Antibody Fv variants against a Coprobacillaceae rhodanese domain-containing protein

The surface that this antibody Fv covers on its target, a rhodanese domain-containing protein from Coprobacillaceae, consists of an exposed strand and the helices and loops around it. Every structure and binding outcome here is computed, and none comes from measurement.

Target sequence: MLFGKKDIIKSKEINEAYKEFEEDTSIILLCVDEQVTFDECHPVGAQCFPLRIIEDEAKKMLDKDLKYYVYALRKGTSYTAAKKLVKLGYDAYDLGSSIPFRGPEEGFHKKNRKKRKK

Starting Fv: VH: EVQLVQSGAEVKKPGESLKISCKGSGYNFAHFKVGWVRQMPGKGLEWMGDILPLTSKTTYSEKFKVQVTISADKSISTAYLQWSSLKASDTAMYYCARLSSGSIGTNNYYMMYWGQGTLVTVSS VL: DIVMTQTPLSLSVTPGQPASISCRSSQSLVDPYGPTALHWYLQKPGQSPQLLIYKASLRQSGVPDRFSGSGSGTDFTLKISRVEAEDVGVYYCSQSLQLPYTFGQGTKVEIK

Structure prediction before any mutation:
């Protein structure tokens, strides 16, 4: 039985990652949900690139000289996307779910997270 | 809060050069396109072009391509619209806008936040 | 270039009554990779344009729910269910499917 090398997917907490993103123009904050989910609510500065198209479109549309901080609404979606990007040779970090995000947001259903927690 | 603050009104003569500015704040300036929109007196809106400050990649409407230069200085979060030689027909209100967060690899952007406008008057 | 045609160009509305603005594009605005590339802006008197509706039907944050957008293909509609005094201004539709981005001529909305 041959054991494959376990893929170690780099991770960061999304609020810490967002501070780095705000200060470093070489970092792309990548939302891997579908466009409709992205349009509802997303961190300011995020760009949409759905998990569904990563294998087919990443080499055409993404830049290997940039760093990709990957998030989604669900942890599993974020992890899977980051894993695919790493296998394609991109510098990617898994930020996990956007649910704990406390920074600025845009979208047609954005809400004050402080109000929602109370 | 996202804000775009434009330079003040200008009164110029034909043949003079001009460079107007648009300073963005409250967001990561380099990662969003800044677009320029012209509104001639009493007329509608015209997209002139845009720039992604991260790469300095510019896109121009063919109508404006040889008339203006769009540039940005990401170190001071500022985009520029520039004429080398103004004409009386350049008299208009000029808006900058921060374009939407978008999908990578598409042109499908909309003008989400707007500056207050810069009135340029060119009179002989 | 995609030509955007608005009707009517001017509209006078009794306060509290509905208003409807049509926008027609010279070609389909369906984006095979995403939502329809049609947007609506309002320019109130003496102000900068502001985004109202994006991707045909999505309201920008802070836009009242009396504003709604609908349509597909080449025919789009902005509706105001009950017009208020603050809704006065010029409404523009815009497409972002392909360059150059283009706007309709504008529809001036006034209160009777």
């Amino acid at each position: 039985m041959l054991f494959g090398k376990k893929d170690i997917i780099k991770s960061k907490e999304i609020n810490e990652a967002y501070k780095e993103f705000e200060e470093d123009t070489s970092i792309i904050l990548l939302c891997v949900d579908e466009q409709v989910t992205f349009d509802e609510c997303h961190p300011v500065g995020a760009q949409c690139f759905p998990l569904r198209i990563i294998e087919d479109e990443a080499k055409k549309m993404l830049d290997k000289d940039l760093k990709y901080y990957v998030y989604a609404l669900r942890k599993g979606t974020s992890y899977t996307a980051a894993k695919k990007l790493v296998k394609l040779g991109y510098d990617a970090y898994d930020l996990g779910s956007s649910i704990p995000f406390r920074g600025p947001e845009e979208g047609f259903h954005k809400k004050n997270r402080k109000k929602r927690k109370k | 809060e996202v804000q775009l603050v434009q330079s003040g009104a200008e009164v110029k003569k034909p043949g003079e050069s001009l460079k107007i500015s648009c300073k963005g704040s409250g967001y990561n300036f380099a990662h969003f396109k800044v677009g320029w929109v012209r509104q001639m007196p009493g007329k509608g809106l015209e997209w002139m072009g845009d720039i992604l400050p991260l790469t300095s990649k510019t896109t121009y409407s063919e109508k404006f391509k040889v008339q203006v230069t769009i540039s940005a200085d990401k170190s001071i979060s500022t985009a520029y619209l520039q004429w080398s030689s103004l004409k009386a027909s350049d008299t208009a209100m000029y808006y900058c806008a921060r374009l939407s967060s978008g999908s990578i690899g598409t042109n499908n952007y909309y003008m989400m936040y707007w500056g207050q406008g810069t009135l340029v008057t060119v009179s002989s | 270039d995609i030509v955007m045609t608005q009707t009517p160009l001017s509209l006078s509305v009794t306060p509290g009554q509905p208003a409807s603005i049509s926008c027609r594009s010279s070609q389909s605005l369906v984006d095979p990779y995403g939502p329809t590339a049609l947007h609506w802006y309002l320019q109130k008197p003496g102000q900068s344009p502001q985004l109202l509706i994006y991707k045909a039907s999505l309201r920008q944050s802070g836009v009242p729910d009396r504003f709604s957008g609908s349509g597909s293909g080449t025919d789009f509609t902005l509706k105001i269910s009950r017009v208020e005094a603050e809704d006065v201004g010029v409404y523009y539709c815009s497409q972002s499917l392909q360059l150059p981005y283009t706007f309709g001529q504008g529809t001036k909305v006034e209160i009777k």

Binder residues carry H: or L: for the heavy or light chain, and target residues have no prefix. Numbering is sequential along each chain and follows no antibody scheme.

The first candidate changes the binder by H:H31R, H:L54V and H:S103K, and predicted binding is impaired. In the starting design, H:His31 lies against Phe21 and hydrogen-bonds to the backbone of Thr25 and Ile27, H:Leu54 touches Thr25, and H:Ser103 hydrogen-bonds to Gln35. The variant cannot be placed reliably, so the cause is unresolved.

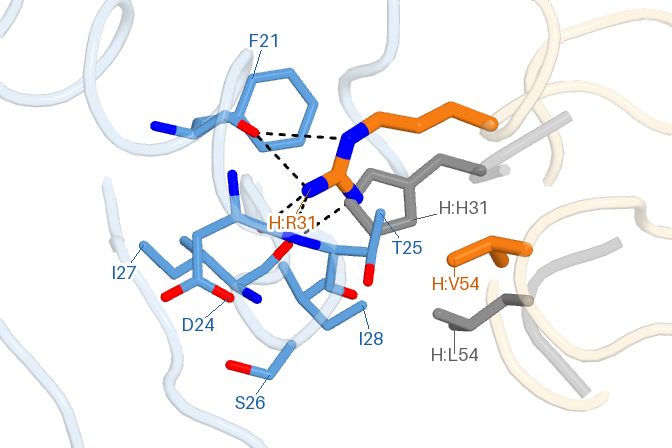
H:H31R and H:L54V near Phe21, Thr25 and Ile27, with old side chains gray, new ones orange and target residues blue. Dashes in these pictures mark polar contacts in a single prediction; some don't hold up in repeat predictions, and the text doesn't count them.

Swapped into the starting design, H:N28Y, H:I104M and L:L58V impair modelled binding. Beforehand, H:Asn28 hydrogen-bonds to the Phe21 backbone, H:Ile104 of CDR-H3 nestles among Leu30, Gln47, Met61 and Leu62, and L:Leu58 meets Asp39 and Phe108. No dependable complex emerges to show which change matters.

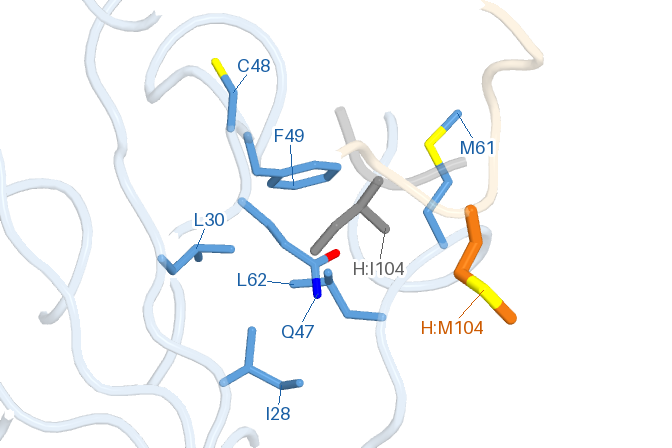
H:I104M laid onto the earlier design's pose, among Leu30, Gln47, Met61 and Leu62.

With H:N28I, H:G105A and H:Y113V in place, the binder is expected to bind about as before. H:Ile28 trades a hydrogen bond for packing against Phe21 and Glu22, H:Ala105 grazes Cys48, Ile53 and Met61, and H:Val113 gives up the tyrosine's hydrogen bond to Glu106. These effects may be small or may cancel, and the starting design is retained.

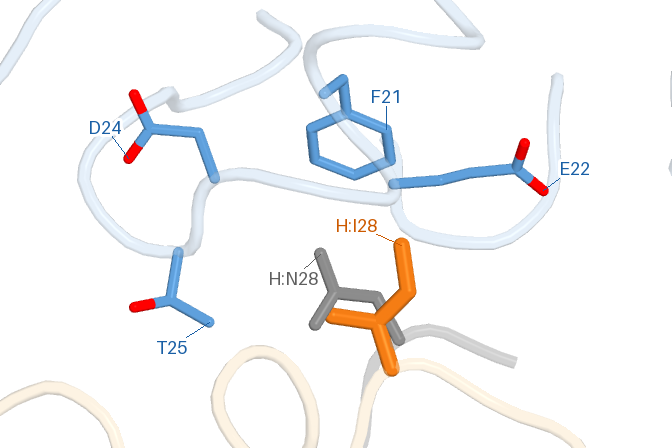
H:N28I beside Phe21 and Glu22.

When H:R98Q, H:M112T and L:Y54F are introduced, predicted binding weakens. All the original residues face one target loop: H:Arg98 forms a salt bridge with Glu106, H:Met112 rests against that glutamate, and L:Tyr54 hydrogen-bonds to the Phe108 backbone. Removing the charge and the hydroxyl plausibly loosens this region, although the variant's pose is uncertain.

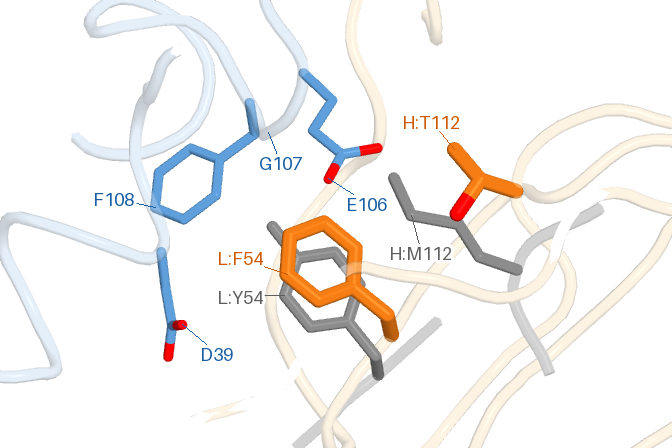
L:Y54F and H:M112T near Asp39, Glu106 and Phe108.

Carrying H:N28F alone, the binder is computed to bind worse than the starting design. Phenylalanine cannot reproduce the asparagine's hydrogen bond to Phe21, and no reliable pose results. Isoleucine also lacks that bond yet is tolerated alongside other swaps, so the ring's bulk seems the likelier problem at this CDR-H1 position.

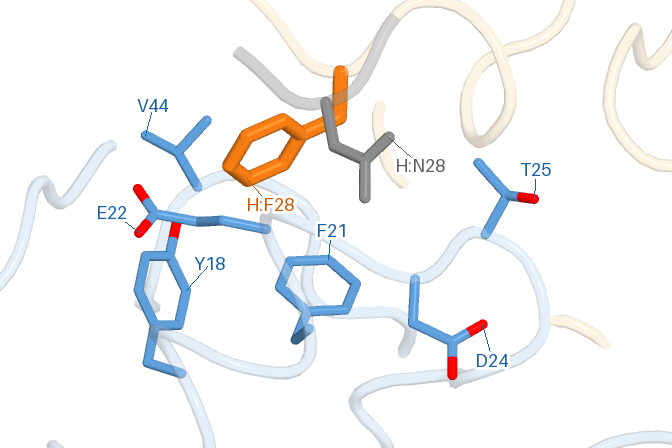
H:N28F near Tyr18, Phe21, Glu22 and Val44.

The next candidate combines H:N28W, H:S101I and L:Y54M, and a loss of predicted binding follows. Tryptophan puts a still larger ring at H:28, isoleucine removes the hydroxyl of a serine that hydrogen-bonds to the Ala46 backbone, and methionine replaces the tyrosine at Phe108. Without a trustworthy pose, crowding remains only a possible explanation.

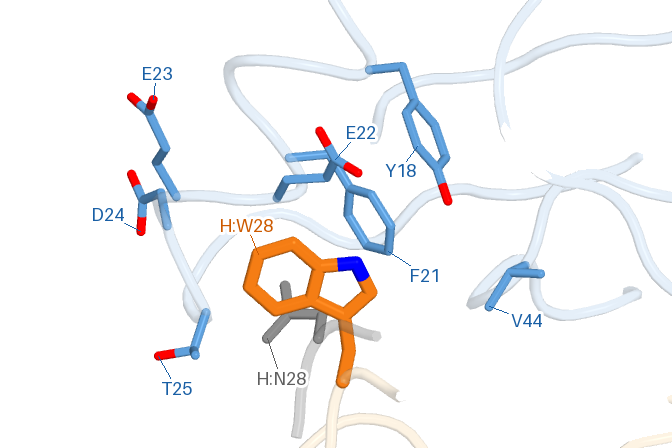
H:N28W near Tyr18, Phe21, Glu22 and Thr25.

Swapped into the starting design, H:L54R and L:P32F greatly boost predicted binding. H:Arg54 in CDR-H2 keeps the leucine's contact with Thr25 and adds a hydrogen bond to its backbone. In CDR-L1, where proline makes no lasting contact, L:Phe32 reaches Ile53, Glu57 and Met61. Neighbouring L:Tyr33 gains Gln35 and Pro50, while H:Ser101 loses Phe38. Covering this largely nonpolar helical patch probably helps, but the contributions of the swaps cannot be separated. Both are carried forward.

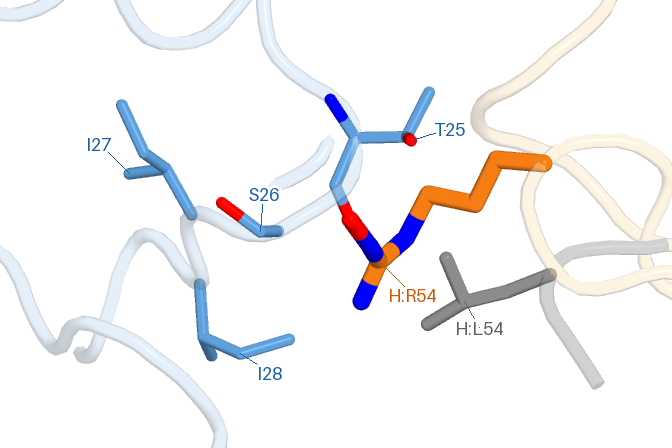
H:L54R beside Thr25, Ser26 and Ile27.

Once H:N28D, L:Y33N and L:Y54V are added, the binder is predicted to bind much more tightly. H:Asp28 exchanges a hydrogen bond to the Glu22 backbone for contact with Val44, although it lies near that glutamate's like charge. L:Asn33 gives up the tyrosine's contacts with Gln35, Cys48, Pro50 and Ile53, and hydrogen-bonds to Arg52 through its own backbone. Framework residue L:Val54 settles against Phe108, which the tyrosine by now only brushes. Elsewhere, H:His31 gains Val44, H:Ser101 regains Phe38, and H:Arg54 bonds to the backbone of Phe21 instead of Thr25. These mixed changes do not readily explain so large a gain. This becomes the best design so far.

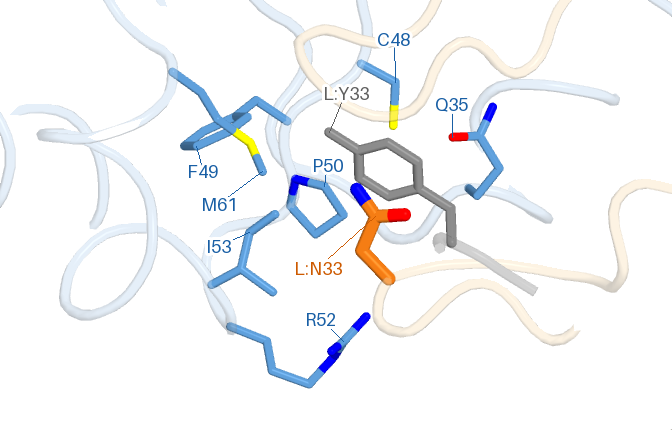
L:Y33N near Gln35, Pro50, Arg52 and Ile53.

When L:N33L is introduced into that design, modelled binding improves. The hydrogen bond to Arg52 gives way to leucine packing against Pro50 and Ile53. This isolated swap suggests that an aliphatic side chain suits these nonpolar residues better than a polar amide does, and it is kept.

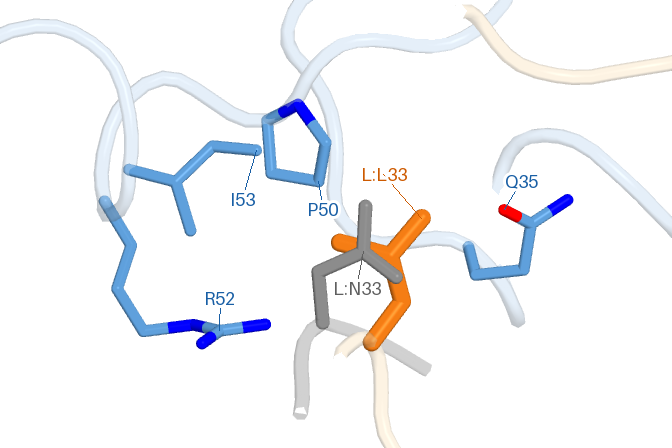
L:N33L beside Pro50, Arg52 and Ile53.

Carrying H:H31R and H:I104V, the binder is expected to bind worse than the best design so far. H:Arg31 loses the histidine's contacts with Val44 and Gly45 and hydrogen-bonds to the backbone of Phe21, Asp24 and Ile27, while H:Arg54 loses its bond to Phe21. The shorter H:Val104 keeps its backbone bond to Cys48 but no longer reaches Leu30, Phe49 or Met61. An underfilled pocket, competition between the arginines, or both could be responsible.

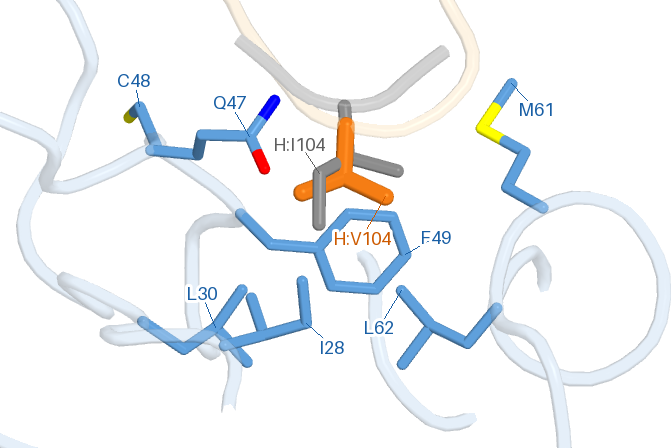
H:I104V among Leu30, Phe49, Met61 and Leu62.

Changing the binder by H:F32Y and H:S103R brings a large predicted impairment. H:Tyr32 touches Val44 and Glu106 as the phenylalanine does. H:Arg103 stays against Cys48 but lacks the serine's hydrogen bond to Gln35, and adjacent H:Gly102 loses its backbone bond to Cys48. The long arginine may disturb the pairing of CDR-H3 with the target strand, though the tyrosine could also contribute.

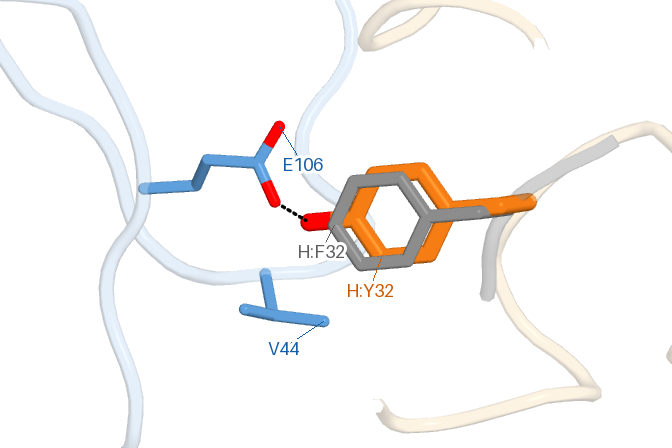
H:F32Y beside Val44 and Glu106.

Swapped alone into the best design so far, H:F32R severely impairs computed binding. The original ring lies against Val44 and Glu106, and the arginine variant has no reliable placement. A nearby acid is apparently not enough to favor a flexible, charged side chain over aromatic packing here.

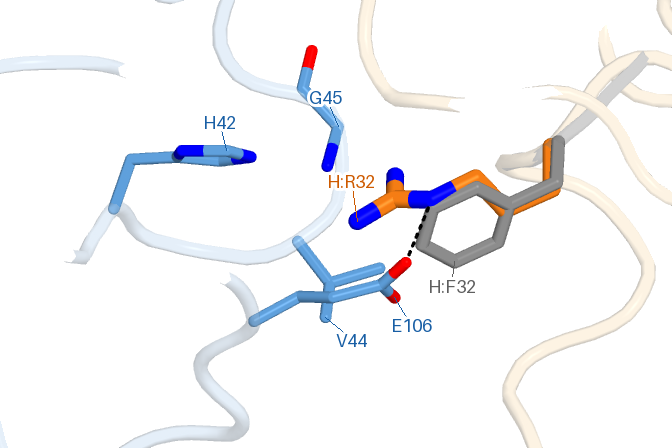
H:F32R near His42, Val44 and Glu106.

With H:T55I, H:S101T and L:V54Y in place, the binder is predicted to bind far more loosely. Local changes are modest: H:Ile55 newly skims Thr25, H:Thr101 keeps the serine's contacts with Phe38 and His42, and L:54 only grazes Phe108 as either residue. However, H:Gly102 loses its bond to Cys48, and L:Leu33 loses Ile53. The added methyl at H:101 might displace the loop, but no candidate isolates it.

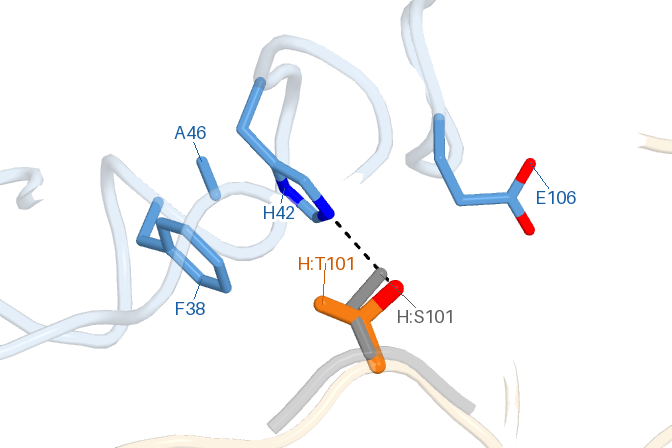
H:S101T near Phe38, His42 and Ala46.

When L:F32R and L:K55N are introduced into the best design so far, predicted binding weakens. L:Arg32 forms a salt bridge with Glu57 but forfeits the ring's packing against Ile53 and Met61, while L:Asn55 loses the lysine's salt bridge to Asp39. The new ion pair seems insufficient to offset these losses.

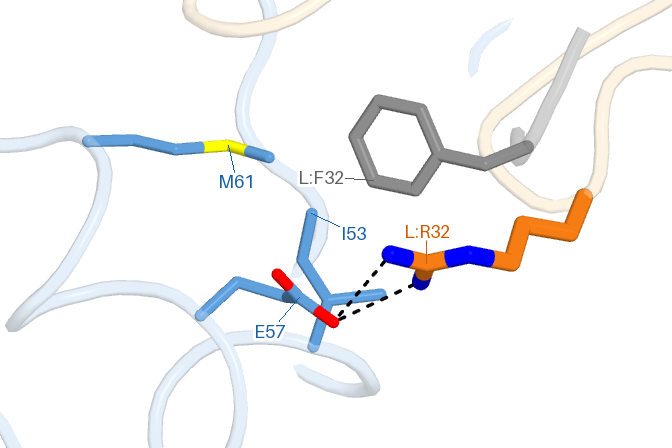
L:F32R beside Ile53, Glu57 and Met61.

Carrying H:G102K and H:G105M, the binder is modelled to bind far worse than the best design so far. H:Gly102 ordinarily pairs with the Cys48 backbone, and H:Gly105 lightly touches Met61. Long side chains may crowd the strand or alter the loop's shape, but the variant's pose is too uncertain to tell.

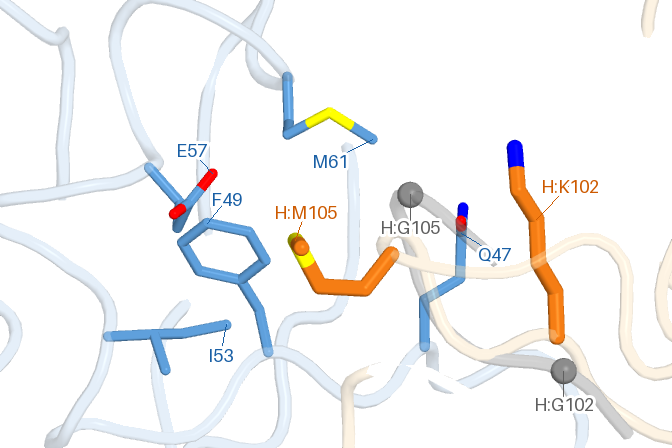
H:G102K and H:G105M near Gln47, Phe49, Ile53 and Met61.

The best design overall carries H:N28D, H:L54R, L:P32F, L:Y33L and L:Y54V, and its predicted binding is far better than that of the starting Fv.

Final Fv: VH: EVQLVQSGAEVKKPGESLKISCKGSGYDFAHFKVGWVRQMPGKGLEWMGDILPRTSKTTYSEKFKVQVTISADKSISTAYLQWSSLKASDTAMYYCARLSSGSIGTNNYYMMYWGQGTLVTVSS VL: DIVMTQTPLSLSVTPGQPASISCRSSQSLVDFLGPTALHWYLQKPGQSPQLLIVKASLRQSGVPDRFSGSGSGTDFTLKISRVEAEDVGVYYCSQSLQLPYTFGQGTKVEIK

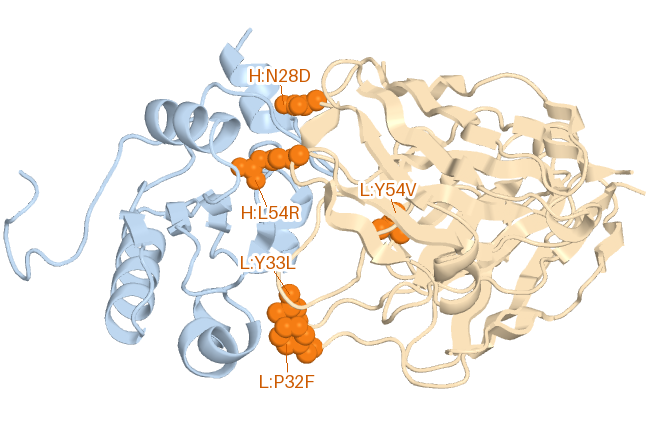
The final complex, with the target pale blue, the binder pale orange and side chains that differ from the start as orange spheres.

The predictions favor a binder whose CDR-H3 pairs with the target strand at Cys48 through the backbones of H:Gly102 and H:Ile104. Small residues at H:101 to H:103 and H:105 accompany that pairing, and the isoleucine fills the pocket formed by Leu30, Phe49, Met61 and Leu62. Alongside, they favor nonpolar cover of Pro50, Ile53 and Met61 by phenylalanine at L:32 and leucine at L:33, and phenylalanine at H:32 against Val44. Around this core, H:His31 rests on Phe21, H:Arg54 hydrogen-bonds to the nearby backbone, and H:Arg98 and L:Lys55 pair with Glu106 and Asp39.

The predictions disfavor aromatic rings at H:28 and arginine at H:32. With less certainty, because the evidence comes from combined swaps, they also disfavor bulky side chains in the small CDR-H3 positions, a shorter residue at H:104, and loss of the salt bridges to Asp39 and Glu106.